Nanobody substitutions against a tRNA-specific adenosine deaminase

The starting design is a nanobody that sits with all three CDR loops against a loop-rich patch of its target, a tRNA-specific adenosine deaminase from Eubacteriales. All structures and outcomes here are model predictions, untested by experiment.

Target: MMNKEFFMREALKEALKSYSINEVPIGCVIVKDGEIIARAHNNREQNKDPLGHAELIAIKNAAKHLGGWRLVGCDMYVTLEPCIMCSGAIMDSRIENLYIGAIDDKRGCVASYLPILKDRMIPHNVNYEYIQTISPYIIKRFFRHLRRLKKESKNKI

Starting nanobody: QVQLQESGGGLVQAGGSLRLSCAASGSITRVLRMGWYRQAPGKLRELVAAISSGGYPIYADSVKGRFTISRDNAKNTVYLQMNSLKAEDTAVYYCNAYILQGTKVNEYWGQGTQVTVSS

Numbering is sequential along each chain, with no antibody scheme. CDR1 rests on target I103 and P115, CDR2 gathers around target D105 and Y113, and CDR3 runs along the target strand from Y128 to Y130. Substitutions are always in the nanobody, and each step is made on, and compared with, the best design so far.

1. What does L to P at position 32 do, where the CDR1 leucine packs against target I103? Prediction: A large loss, with no reliable pose. Proline restricts the backbone, which this version of the nanobody may not accommodate.

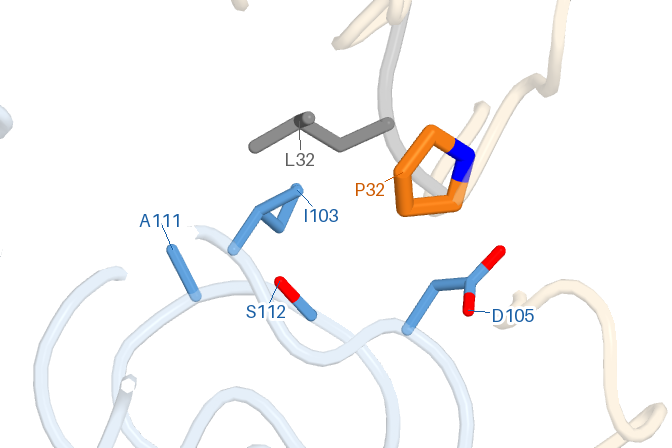
L to P at position 32 near target I103, D105, A111 and S112, with the old side chain gray, the new one orange and the target's residues blue. These views use one predicted model apiece and draw its polar contacts as dashes; the text goes by what most predictions agree on, which may be fewer bonds.

2. What follows from K to E at position 104, whose CDR3 lysine lies against target E129? Prediction: The design is far less likely to bind, by the model, and its placement becomes uncertain. Putting one acid beside another probably turns attraction into repulsion.

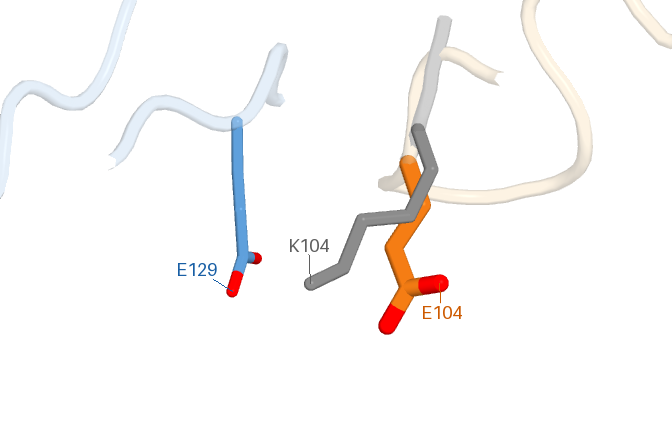
K to E at position 104 beside target E129.

3. What about T to D at position 29, R to I at 30, S to R at 53 and I to K at 58 together? T29 has no steady contact, R30 touches target I103 and forms a salt bridge with target D105, S53 hydrogen-bonds to that aspartate, and I58 rests on target Y113. Prediction: The modelled interface deteriorates sharply, leaving no dependable pose. Disturbing the partners of D105 may matter, but no substitution can be singled out.

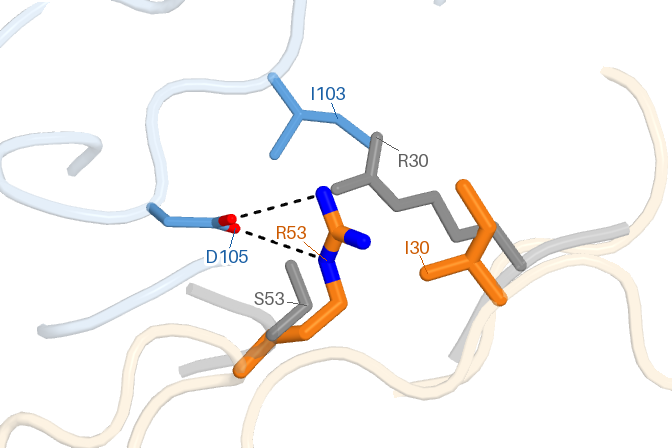
S to R at position 53 and R to I at 30, near target I103 and D105.

4. How does the design take R to I at position 30, R to G at 33, Y to F at 98 and T to S at 103? R30 meets target I103 and D105, R33 the target Y113 backbone and P115, Y98 target P115 and K118, and T103 target E129 and Y130. Prediction: The set is predicted to diminish binding greatly, and no clear pose emerges. Removing both arginines is a plausible cause, though not an isolated one.

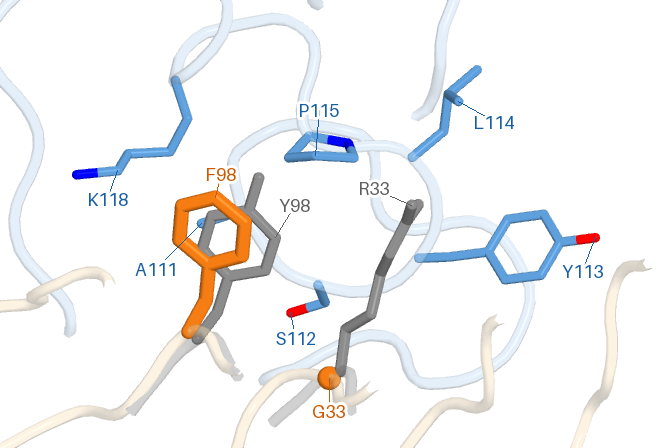
Y to F at position 98 and R to G at 33, laid onto the earlier pose near target A111 to P115 and K118.

5. What happens with R to K at position 30 alone, the arginine paired with target D105? Prediction: Expected binding is about the same. Lysine only grazes target I103 and D105, while nanobody L32 reaches target A111, so the salt bridge seems dispensable. R30 stays.

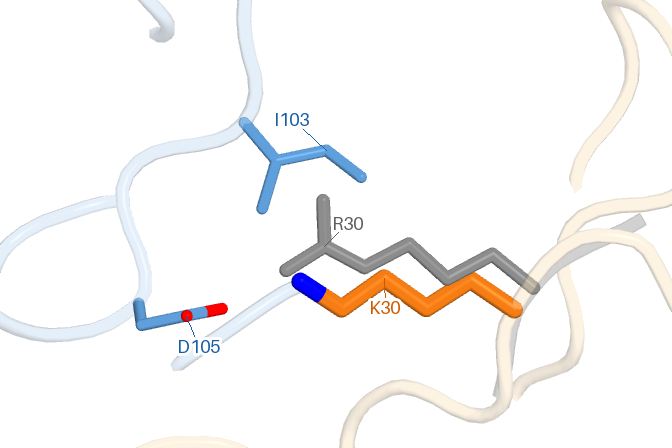
R to K at position 30 near target I103 and D105.

6. And T to S at position 103, where threonine hydrogen-bonds to target E129 and pairs backbone to backbone with target Y130? Prediction: The modelled interface holds level. Serine makes the same contacts, suggesting the methyl group adds little. T103 stays.

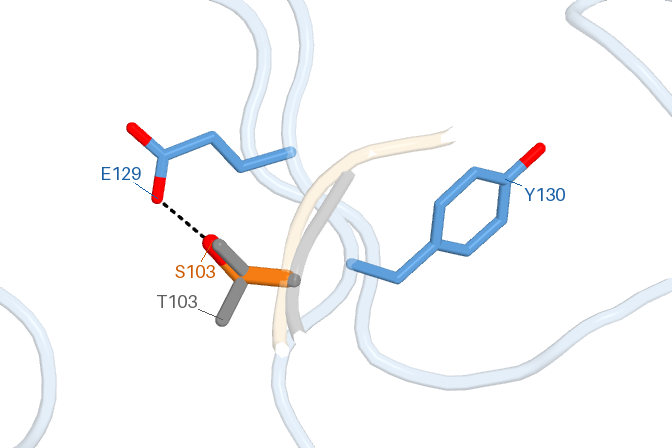
T to S at position 103 beside target E129 and Y130.

7. What comes of P to I at position 57, a CDR2 proline that only brushes target Y113? Prediction: A plain loss, without a trustworthy pose. So faint a contact explains little; proline may instead hold the loop in shape.

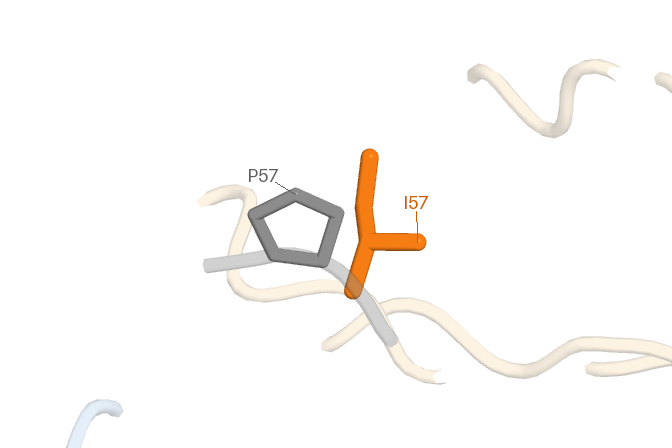
P to I at position 57, with no target residue close enough to draw.

8. What does S to T at position 52 bring, where serine touches target D105 and hydrogen-bonds to its backbone? Prediction: The design is more likely to bind, by the model, and becomes the best design so far. Threonine keeps those contacts and reaches target Y113, perhaps through its added methyl. Nanobody L32 gains target A111 and Y130, and R33 bonds to the target S112 backbone.

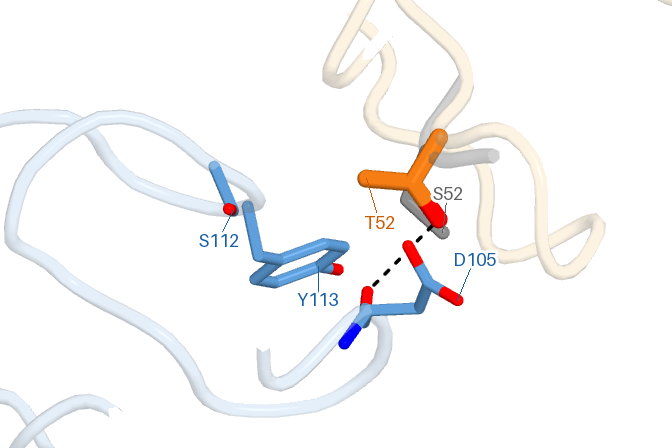
S to T at position 52 among target D105, S112 and Y113.

9. With T52 in place, what does L to P at position 32 do, now that leucine touches target I103, A111 and Y130? Prediction: Modelled binding falls steeply and the pose is unresolved. The short ring probably cannot replace leucine's reach in this setting.

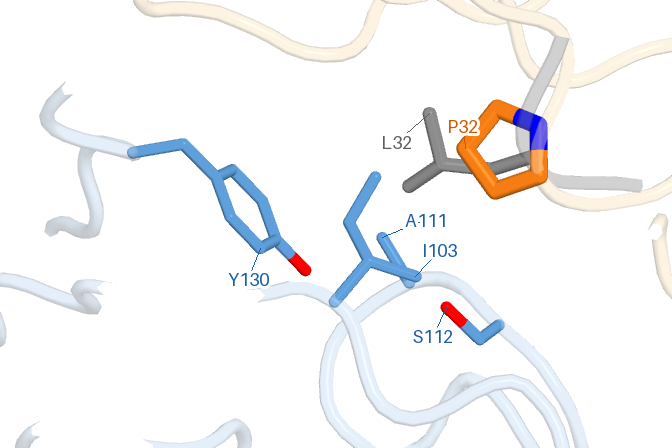
L to P at position 32 near target I103, A111, S112 and Y130.

10. What about S to R at position 53 alone, where serine hydrogen-bonds to target D105? Prediction: A large loss. Despite its complementary charge, arginine scarcely meets the aspartate. Nanobody R30 loses target I103 and D105, and L32 loses target A111, suggesting the bulk pushes CDR1 away.

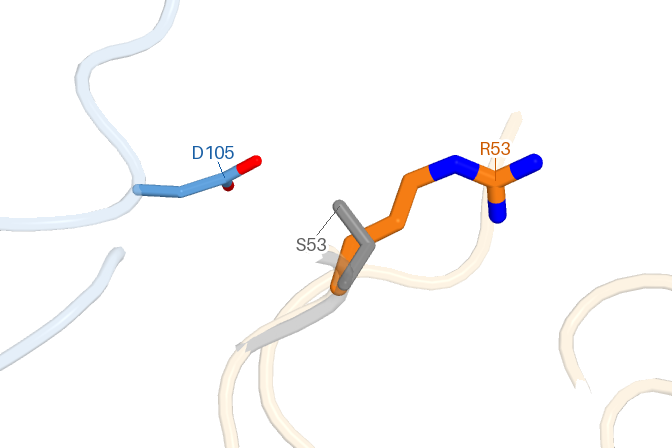
S to R at position 53 beside target D105.

11. How does P to T at position 57 fare, when the proline's backbone hydrogen-bonds to target Y113? Prediction: It is predicted to diminish binding greatly. Threonine hardly reaches Y113, and nanobody Y98 trades its bond with target D119 for contact with target A111. A looser CDR2 may shift the whole fit.

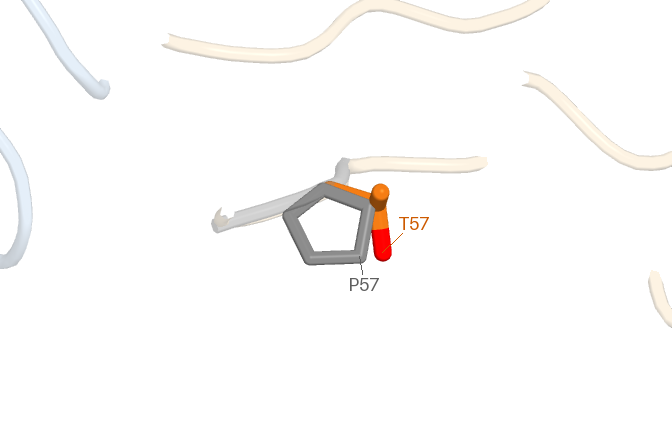
P to T at position 57, with no target residue within drawing range.

12. What results from I to N at position 58, Y to M at 98, L to I at 100 and V to I at 105? On the target, the old side chains touch Y113 (from 58), P115, K118 and D119 (from 98), Y130 (from 100), and A111, K118 and Y130 (from 105). Prediction: The modelled interface improves, and all four carry forward. N58 adds a hydrogen bond to the target Y113 backbone as R33 loses its own. M98 covers target A111 and K118, I100 spans target I103 and Y130, and I105 meets target A111, Y128 and Y130, while L32 gives up target A111 and Y130. CDR3 may fit this hydrophobic surface better, but the credit belongs to the set.

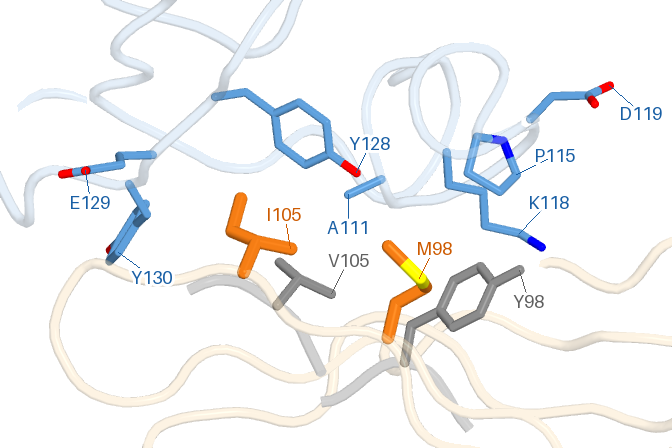
V to I at position 105 and Y to M at 98, among target A111, P115, K118, D119 and Y128 to Y130.

13. What of T to R at position 52, P to G at 57, N to K at 58 and I to V at 100? T52 touches target D105, S112 and Y113, P57 skims that tyrosine, N58 bonds to its backbone, and I100 rests on target I103 and Y130. Prediction: The variant is far less likely to bind, by the model, and has no settled pose. Long charged side chains and a more flexible CDR2 could each contribute.

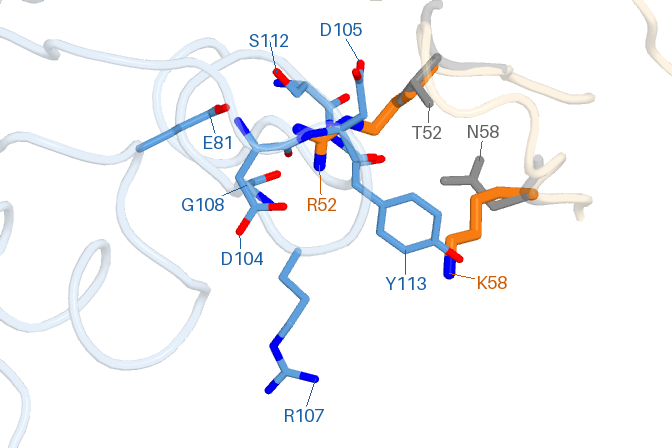
T to R at position 52 and N to K at 58, laid onto the earlier pose near target residues including D105, S112 and Y113.

14. What does L to P at position 32 do in the present design, where leucine touches only target I103? Prediction: It is predicted to boost binding and is carried forward. Proline packs against target I103, A111 and S112. Nanobody R33 gains target S112 and M98 gains target P115, although R30 loses its salt bridge and T103 and K104 lose their bonds to target E129. The substitutions of step 12 apparently create a setting that suits proline, perhaps by taking over packing that leucine supplied.

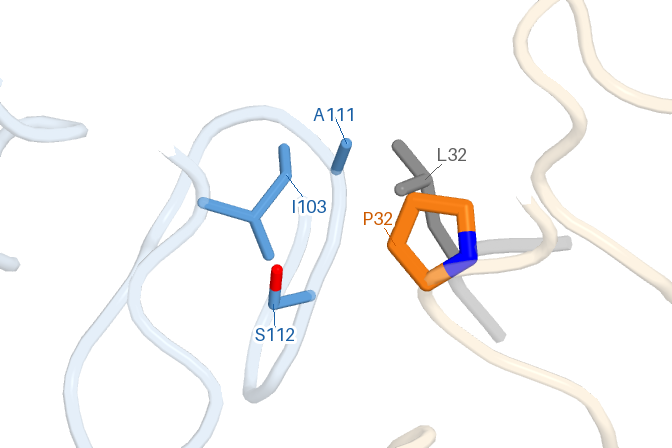
L to P at position 32 near target I103, A111 and S112.

15. What follows from P to T at position 57 here, with proline just skimming target Y113? Prediction: The modelled interface deteriorates badly. Threonine makes no steady contact, and nanobody T52 loses its bond to the target D105 backbone, again suggesting that proline shapes CDR2.

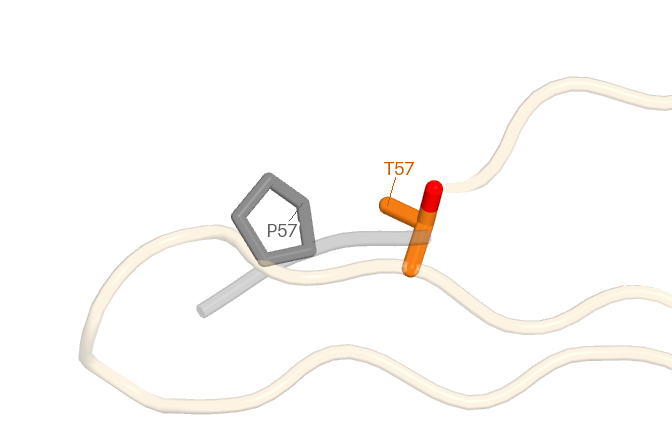
P to T at position 57, with no target residue near enough to show.

16. What about T to S at position 52, where threonine touches target D105, S112 and Y113? Prediction: Little changes in expected binding, and T52 stays. Serine keeps the bond to the target D105 backbone but drops Y113, while nanobody K104 regains its salt bridge with target E129. The methyl seems to matter less than in step 8.

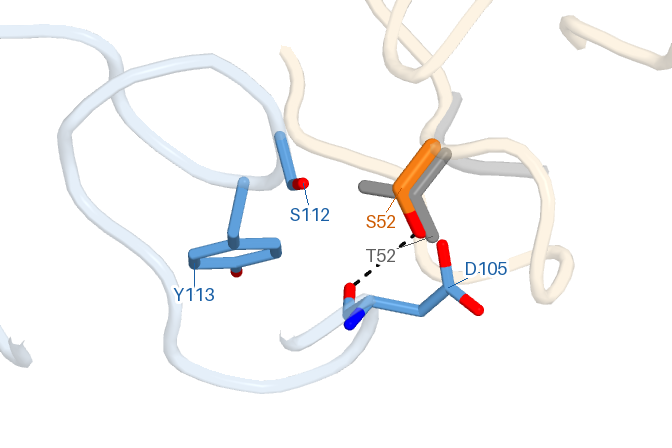
T to S at position 52 among target D105, S112 and Y113.

17. What happens with G to E at position 54, whose backbone hydrogen-bonds to target D105? Prediction: A large loss, with no convincing pose. Glutamate probably repels the aspartate and may strain a turn that suits glycine.

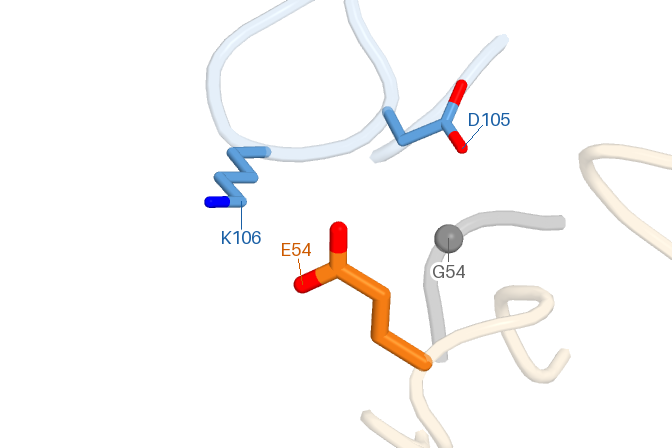
G to E at position 54 near target D105 and K106.

18. And Y to F at position 56, where tyrosine packs against target D105, K106 and Y113? Prediction: Modelled binding drops sharply, and the pose is uncertain. Only the hydroxyl is removed, so it appears important, though the packing contacts do not explain why.

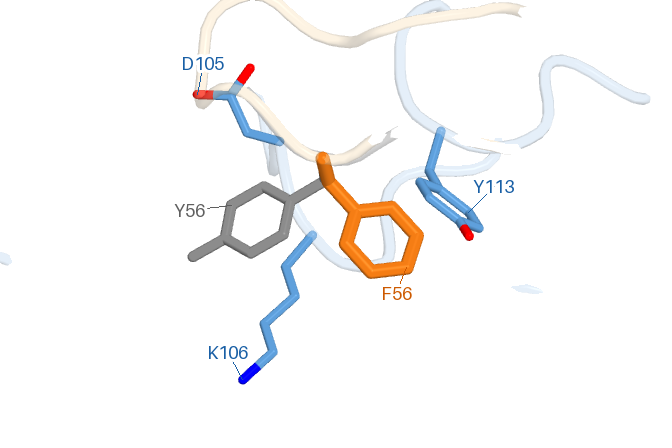
Y to F at position 56, laid onto the earlier pose near target D105, K106 and Y113.

The overall best design comes from step 14 and carries P32, T52, N58, M98, I100 and I105. Its modelled interface is confident, and the model rates it far more likely to bind than the start.

Final nanobody: QVQLQESGGGLVQAGGSLRLSCAASGSITRVPRMGWYRQAPGKLRELVAAITSGGYPNYADSVKGRFTISRDNAKNTVYLQMNSLKAEDTAVYYCNAMIIQGTKINEYWGQGTQVTVSS

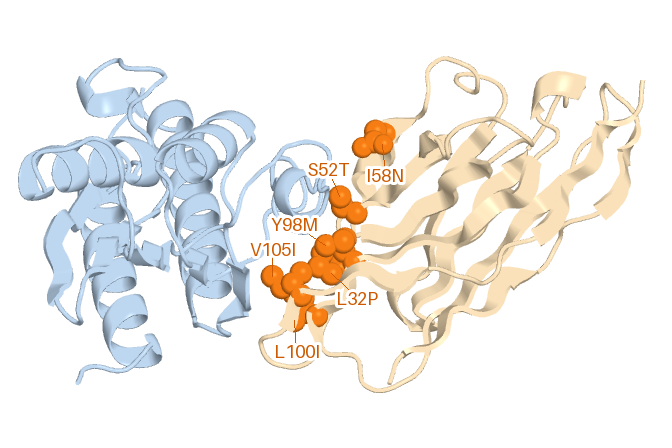
The whole final complex, with the target pale blue, the nanobody pale orange and the side chains that differ from the start as orange spheres.

For this target, the predictions favor small CDR2 residues that hydrogen-bond to target D105: threonine or serine at 52, serine at 53 and glycine at 54. Around target Y113 they favor tyrosine at 56, proline at 57, and R33 and N58 reaching its backbone. Target I103, A111, P115 and Y130 suit hydrophobic side chains, supplied by M98, I100 and I105, with proline at 32 favored only after the substitutions of step 12. A small hydroxyl residue at 103 keeps the backbone pairing with target Y130, and nanobody E107 complements target K118. The predictions argue against acids facing target D105 or E129, arginine at 53, phenylalanine at 56 and replacing the proline at 57.